The target is a RICIN domain-containing protein from Actinoplanes, possibly a single domain of it.

Target sequence: MVPPAADRVGRILGVGGLCLDLNGAVAVDDNHIQVFTCNDTAAQRWTVAADGTLRVMGKCAVAADDGTVRITGCDGRPAAQWRAGGNGTLLQLATGDCLTDPGSGTRSGTGVRIEDCSGAERQRWQLP

Starting binder sequence: MTLREKILEEFKRFLEKTKGLSKKEFLIELRPFTNKFQTEEEQKIYLEFAEELAKEVAKYPDN

Structure prediction before any mutation:
């Protein structure tokens, strides 16, 4: 019998050592997810949940229609489902796209996006 | 003036600057504002005030 997955809590590190971050630590729906200088705040403390969601400050990361990643209430929508790959990718299940730092770790404050999975370093994340 | 007092004044000016905006417009302005606070000390002080920002944005119209 396969043991159940457990939630994991901590930082999500991208290329260049930046952290996945909720813009301004403002837990308001439709706010953006970005990479930012790691600062050990609640805006950078993620729950990689057993139910497939990525959670920060009580909200769920969702892929938006324009390719950005935002927060919303955790309501079970497919756009809030993520899967960790064996090589550091974070797959968005509704689109088949990968979580991406378009700045490739060079600029704090860069909004993350979903993009075609390419194997690039800017799509590789270290999970807690 | 302490770093905390300096950041508080920036918060007050930001709130006045963004008065009357929609929530979407407020969140767009928020990104460059928070980008000013790059050191760990600045970010921890910013976080102390972030709950107040969330309360204020809740009062803003959706459009």

All structures and binding effects described here are computed, and however reasonable they look, none has been measured.

What does E40->D do in the binder's third helix? It is predicted to be neutral. The glutamate has no consistent contact with the target, and the shorter aspartate, with the same charge, only grazes target C38. Binder Q38 also comes to rest on target F36, but the starting design remains the incumbent.

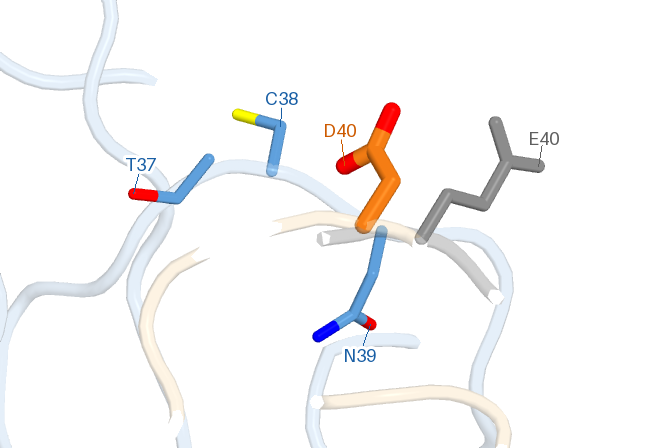
E40->D near target T37, C38 and N39, with the old side chain gray, the new one orange and target residues blue. Dashes in these pictures mark polar contacts in a single prediction; some don't hold up in repeat predictions, and the text doesn't count them.

How does V57->I, farther along that helix, compare? No real change is expected, and the incumbent stays. The valine brushes target V26 and V28. The isoleucine variant cannot be placed confidently on the target, so what its extra carbon does is unclear.

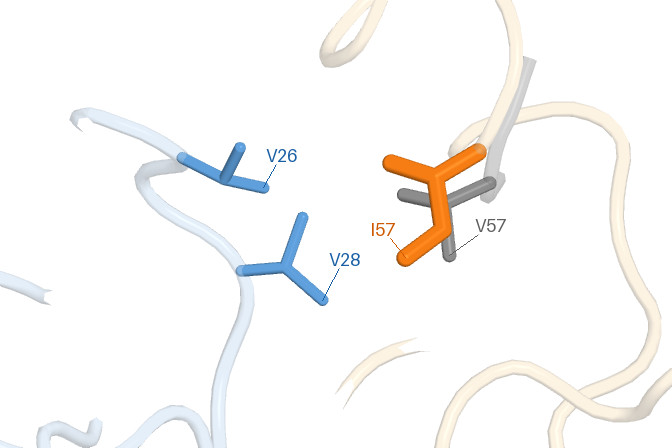
V57->I beside target V26 and V28.

What happens with L27->D in the second helix? This substitution is expected to hurt and is dropped. The leucine lies against target N31, while the aspartate variant has no reliable pose. A plausible reason is that it replaces a nonpolar contact with a negative charge near target D29 and D30.

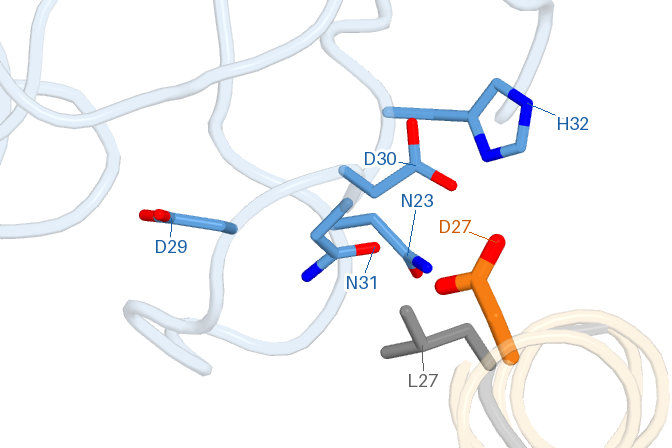
L27->D, laid onto the earlier design's pose, with target N23, D29, D30, N31 and H32.

What follows from L47->F in the third helix? The prediction is that it helps. Leucine reaches only target T41, whereas phenylalanine also meets target A25, A42 and M57, and binder L30 gains contact with target G24. The broad ring probably covers this largely nonpolar patch more fully. F47 joins the incumbent.

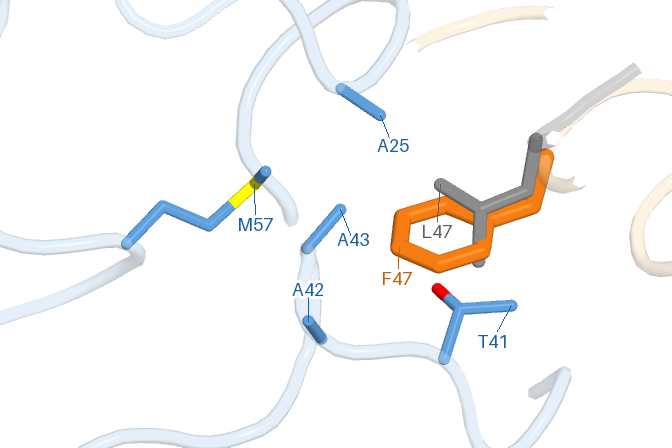
L47->F among target A25, T41, A42, A43 and M57.

The next trial pairs L27->I with Q38->E, in the loop after the second helix: what is the effect? Together they are predicted to be neutral. Isoleucine keeps the contact with target N31 and adds target V28. The glutamate gives up the glutamine's light touch on target F36, T37 and S108, and binder L30 leaves target N23. Gains and losses may cancel, and neither substitution is kept.

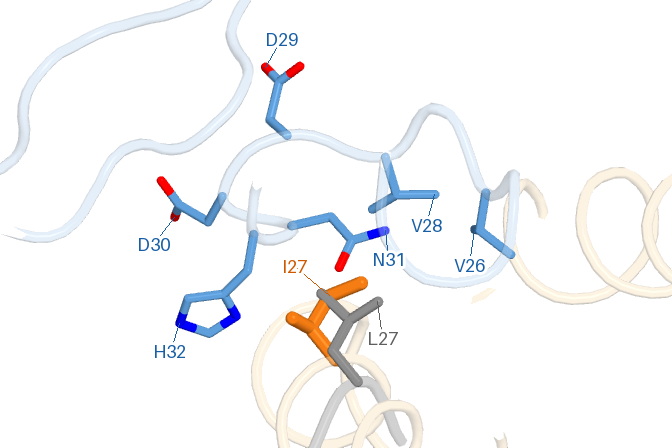
L27->I with target V26, V28, D29, D30, N31 and H32.

How does R31->N fare in the second helix? It is predicted to be beneficial and is carried forward. Arginine lies against target H32 and hydrogen-bonds to it. Asparagine still touches that histidine but bonds to target N23 and Q34, while binder Q38 gains a hydrogen bond to target S108. A compact, uncharged side chain may fit this polar site more easily than a long, charged one.

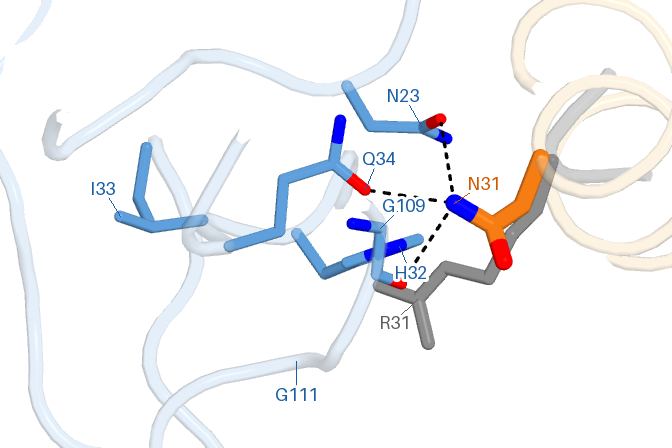
R31->N with target N23, H32, Q34 and G109.

What comes of T34->S in the second helix together with Q38->E? The pair is expected to help, and both enter the incumbent. Threonine rests on target G24, while serine only skims target N23 and G24. The glutamate loses the glutamine's contact with target F36 and hydrogen bonds to target T37 and S108, barely reaching T37. Meanwhile binder N31 settles against target N23, and binder N35 bonds to target Q34 and leans on F36. The benefit may come from these neighbors seating better, though neither substitution can be credited alone.

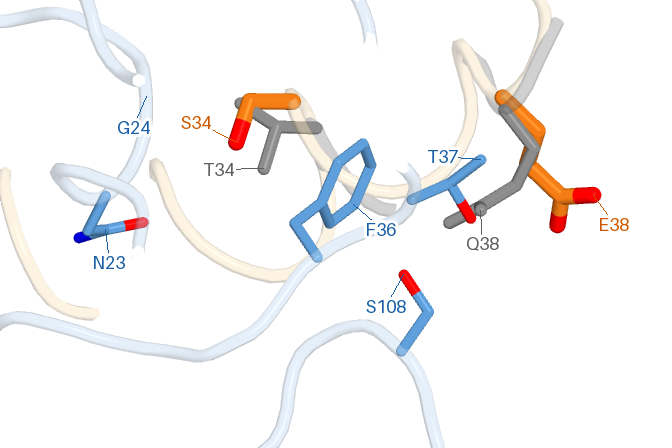
T34->S and Q38->E with target N23, G24, F36, T37 and S108.

What does the third helix make of Y46->T? The predicted effect is neutral, so the incumbent keeps its tyrosine. That ring covers target G24 and hydrogen-bonds to its backbone, while threonine makes no lasting contact. Binder L30 picks up target N23, which may compensate, but the tyrosine seems less necessary than its contacts suggest.

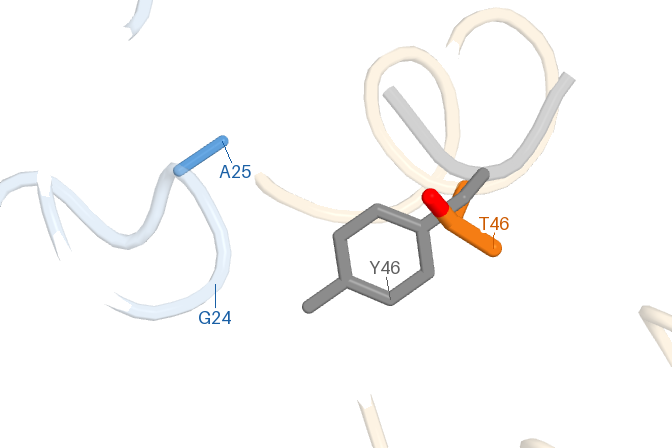
Y46->T beside target G24 and A25.

And N35->S, in the second helix? This trial is predicted to be deleterious, leaving the incumbent unchanged. Asparagine hydrogen-bonds to target Q34 and lies against F36, whereas serine only grazes F36. Binder N31 also loses its close fit against target N23, and binder Q43 its contact with target F36. Serine is probably too short to serve both the amide and the ring.

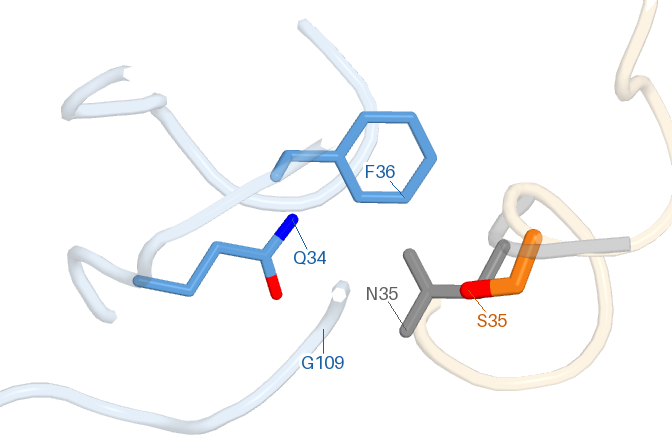
N35->S with target Q34, F36 and G109.

What if L27->N and N31->Y are made together? They are expected to hurt badly and are discarded. In the incumbent, binder L27 touches target N31 and bonds through its backbone to target N23, while binder N31 bonds to target N23 and Q34. The variant has no trustworthy pose. Losing the nonpolar leucine, crowding the site with tyrosine, or both could be responsible.

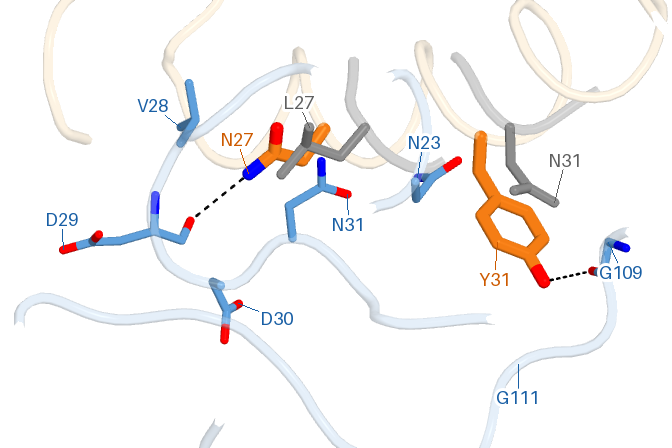
L27->N and N31->Y with target N23, V28, D29, D30, N31 and G109.

How does the binder respond to N31->A alone? Little difference is predicted, and asparagine stays. Alanine loses the hydrogen bonds to target N23 and Q34 and makes only faint contact with target N23 and H32. Those bonds therefore seem dispensable, which suggests that the earlier gain at this position owes more to removing arginine.

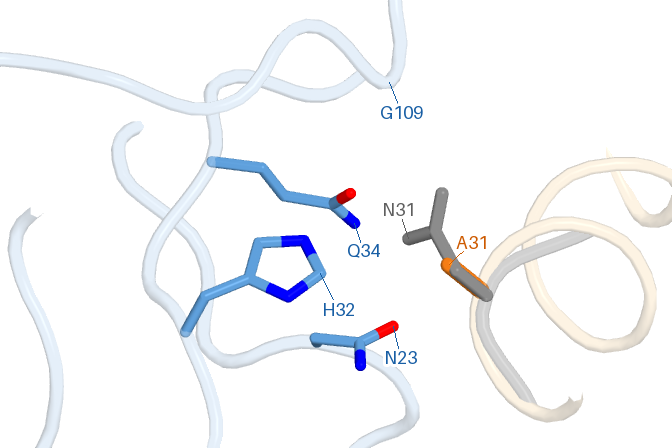
N31->A with target N23, H32, Q34 and G109.

Where do L27->V and L30->A, both in the second helix, leave the design? The combination is predicted to be strongly deleterious and is not kept. Binder L27 meets target N23 and N31, and binder L30 covers target G24 and V26. With both shortened, no dependable pose emerges. Too little nonpolar surface may remain against this target loop, although the trial cannot divide the blame.

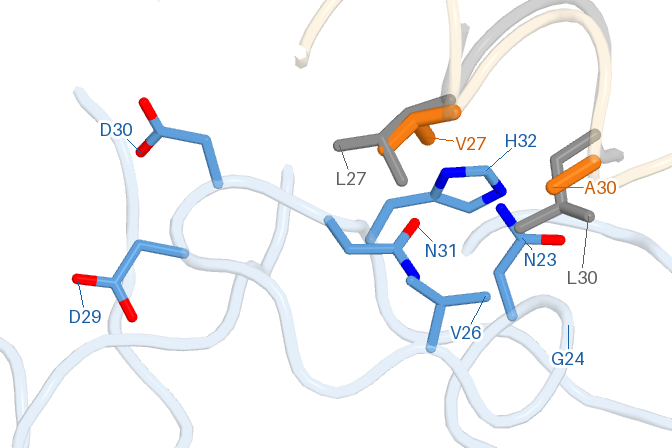
L27->V and L30->A with target N23, G24, V26, N31 and H32.

What about Q43->A with E52->I in the third helix? A beneficial effect is predicted, and this becomes the incumbent. Glutamine touches target F36 and N39 and hydrogen-bonds to N39, while alanine simply rests against N39. Binder E38 now reaches target F36, perhaps using the freed space. Neither side chain at binder position 52 engages the target steadily, so any contribution from it is probably indirect.

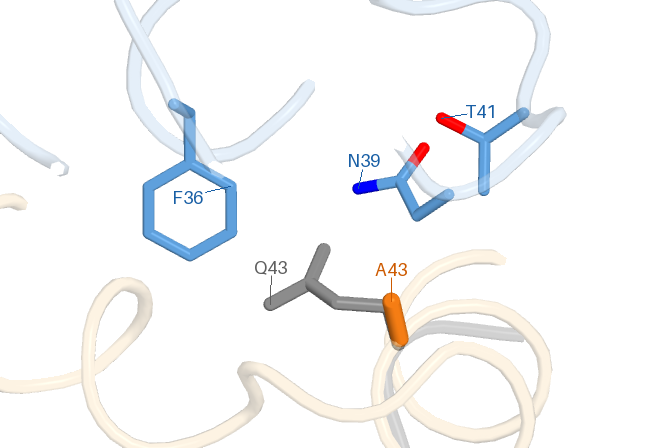
Q43->A with target F36, N39 and T41.

What results from A43->I and L53->P in the same helix? These are expected to hurt severely, and the incumbent stands. Both positions keep their partners, target N39 and V26 respectively. However, binder E38 leaves target F36, binder F47 leaves target M57, and binder E40 moves away from target D40. Proline may distort the helix, or the branched isoleucine may push it out of place.

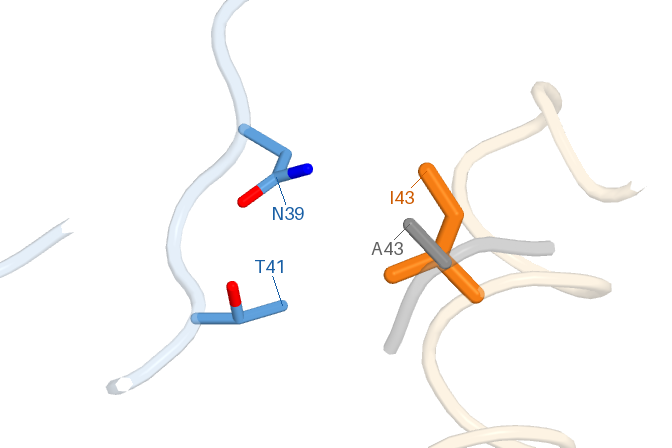
A43->I beside target N39 and T41.

What is the effect of F47->P? It is predicted to be highly deleterious, so phenylalanine is retained. The ring's spread across target A25, T41, A42 and M57 shrinks to a slight touch on T41. Binder N31 gains a hydrogen bond to target H32, and binder E40 draws away from the like-charged target D40. Neither seems to offset uncovering the patch and placing proline, which lacks a backbone hydrogen-bond donor, within a helix.

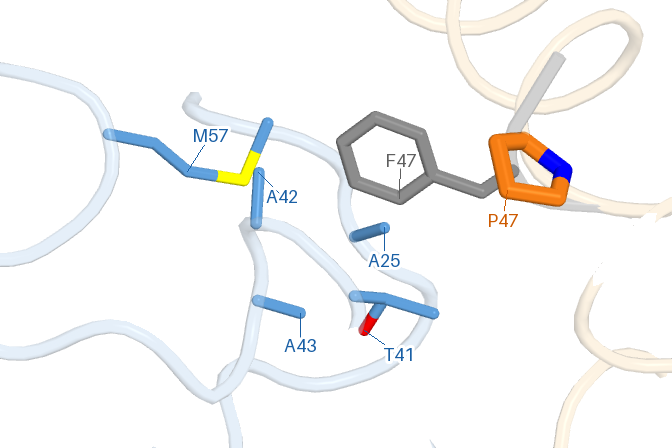
F47->P among target A25, T41, A42, A43 and M57.

How do E40->M and L53->F perform together in the third helix? They are expected to make no real difference and are not adopted. Glutamate touches target N39 and sits near the negative target D40, while methionine contacts both without that repulsion. The phenylalanine, though, loses the leucine's contact with target V26. One change may offset the other.

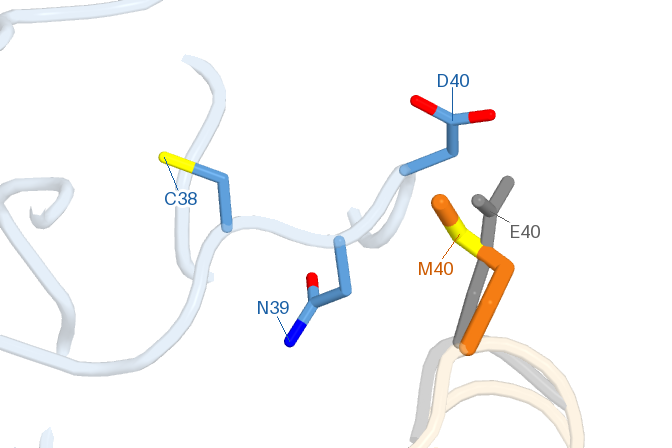
E40->M with target C38, N39 and D40.

What do F11->V and K12->E do in the first helix? They are predicted to help, and both are kept. Neither position holds a contact with the target before or after, so the interface does not explain the result. An effect on the binder's own fold or charge is possible.

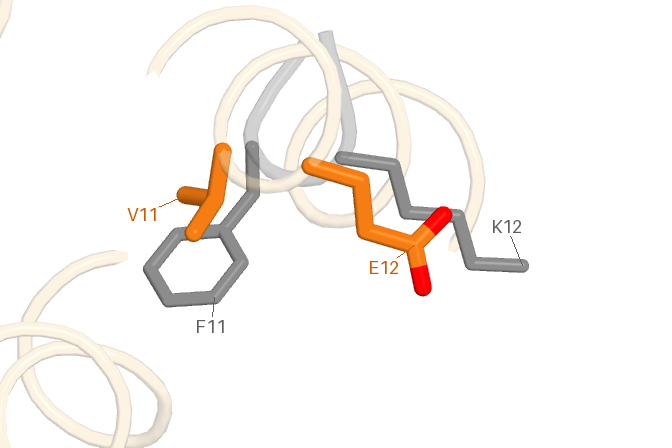
F11->V and K12->E, with no target residue close enough to be drawn.

This last incumbent is the best design overall, predicted to be far better than the start and to have a confidently modelled interface. It carries F11->V, K12->E, R31->N, T34->S, Q38->E, Q43->A, L47->F and E52->I.

Final binder sequence: MTLREKILEEVERFLEKTKGLSKKEFLIELNPFSNKFETEEEAKIYFEFAEILAKEVAKYPDN

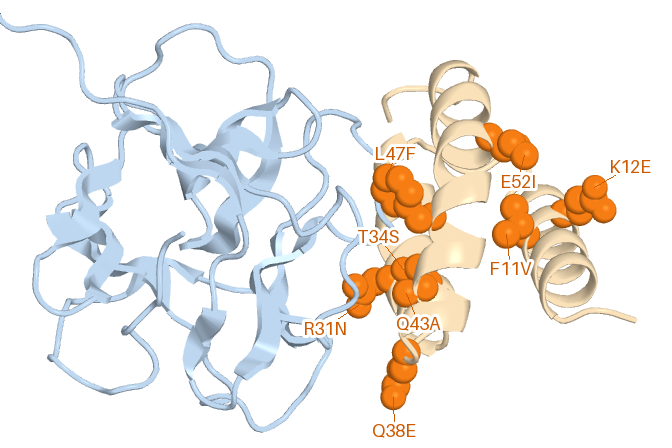
The whole final complex, with the target pale blue, the binder pale orange and side chains that differ from the start as orange spheres.

For this target, the predictions favor a binder whose second and third helices combine nonpolar cover with compact polar groups. They favor an aromatic ring at binder position 47, over target A25, T41, A42 and M57. Leucine-sized nonpolar side chains appear to suit binder position 27, against target N31, and position 30, against target G24 and V26. Binder position 35 prefers asparagine to serine for reaching target Q34 and F36, while position 31 does about equally well with asparagine or alanine. Serine 34 with glutamate 38, and alanine 43 with isoleucine 52, are supported only as pairs, as are the changes in the first helix.

Binder K44 forms a salt bridge with target D40, and binder A50, L53 and V57 meet target A25, V26 and V28, but the importance of these contacts is not established. Binder positions 40 and 46 appear tolerant. The predictions argue against aspartate at binder position 27, arginine at 31, asparagine at 27 combined with tyrosine at 31, shortening both leucines at 27 and 30, and proline within the third helix.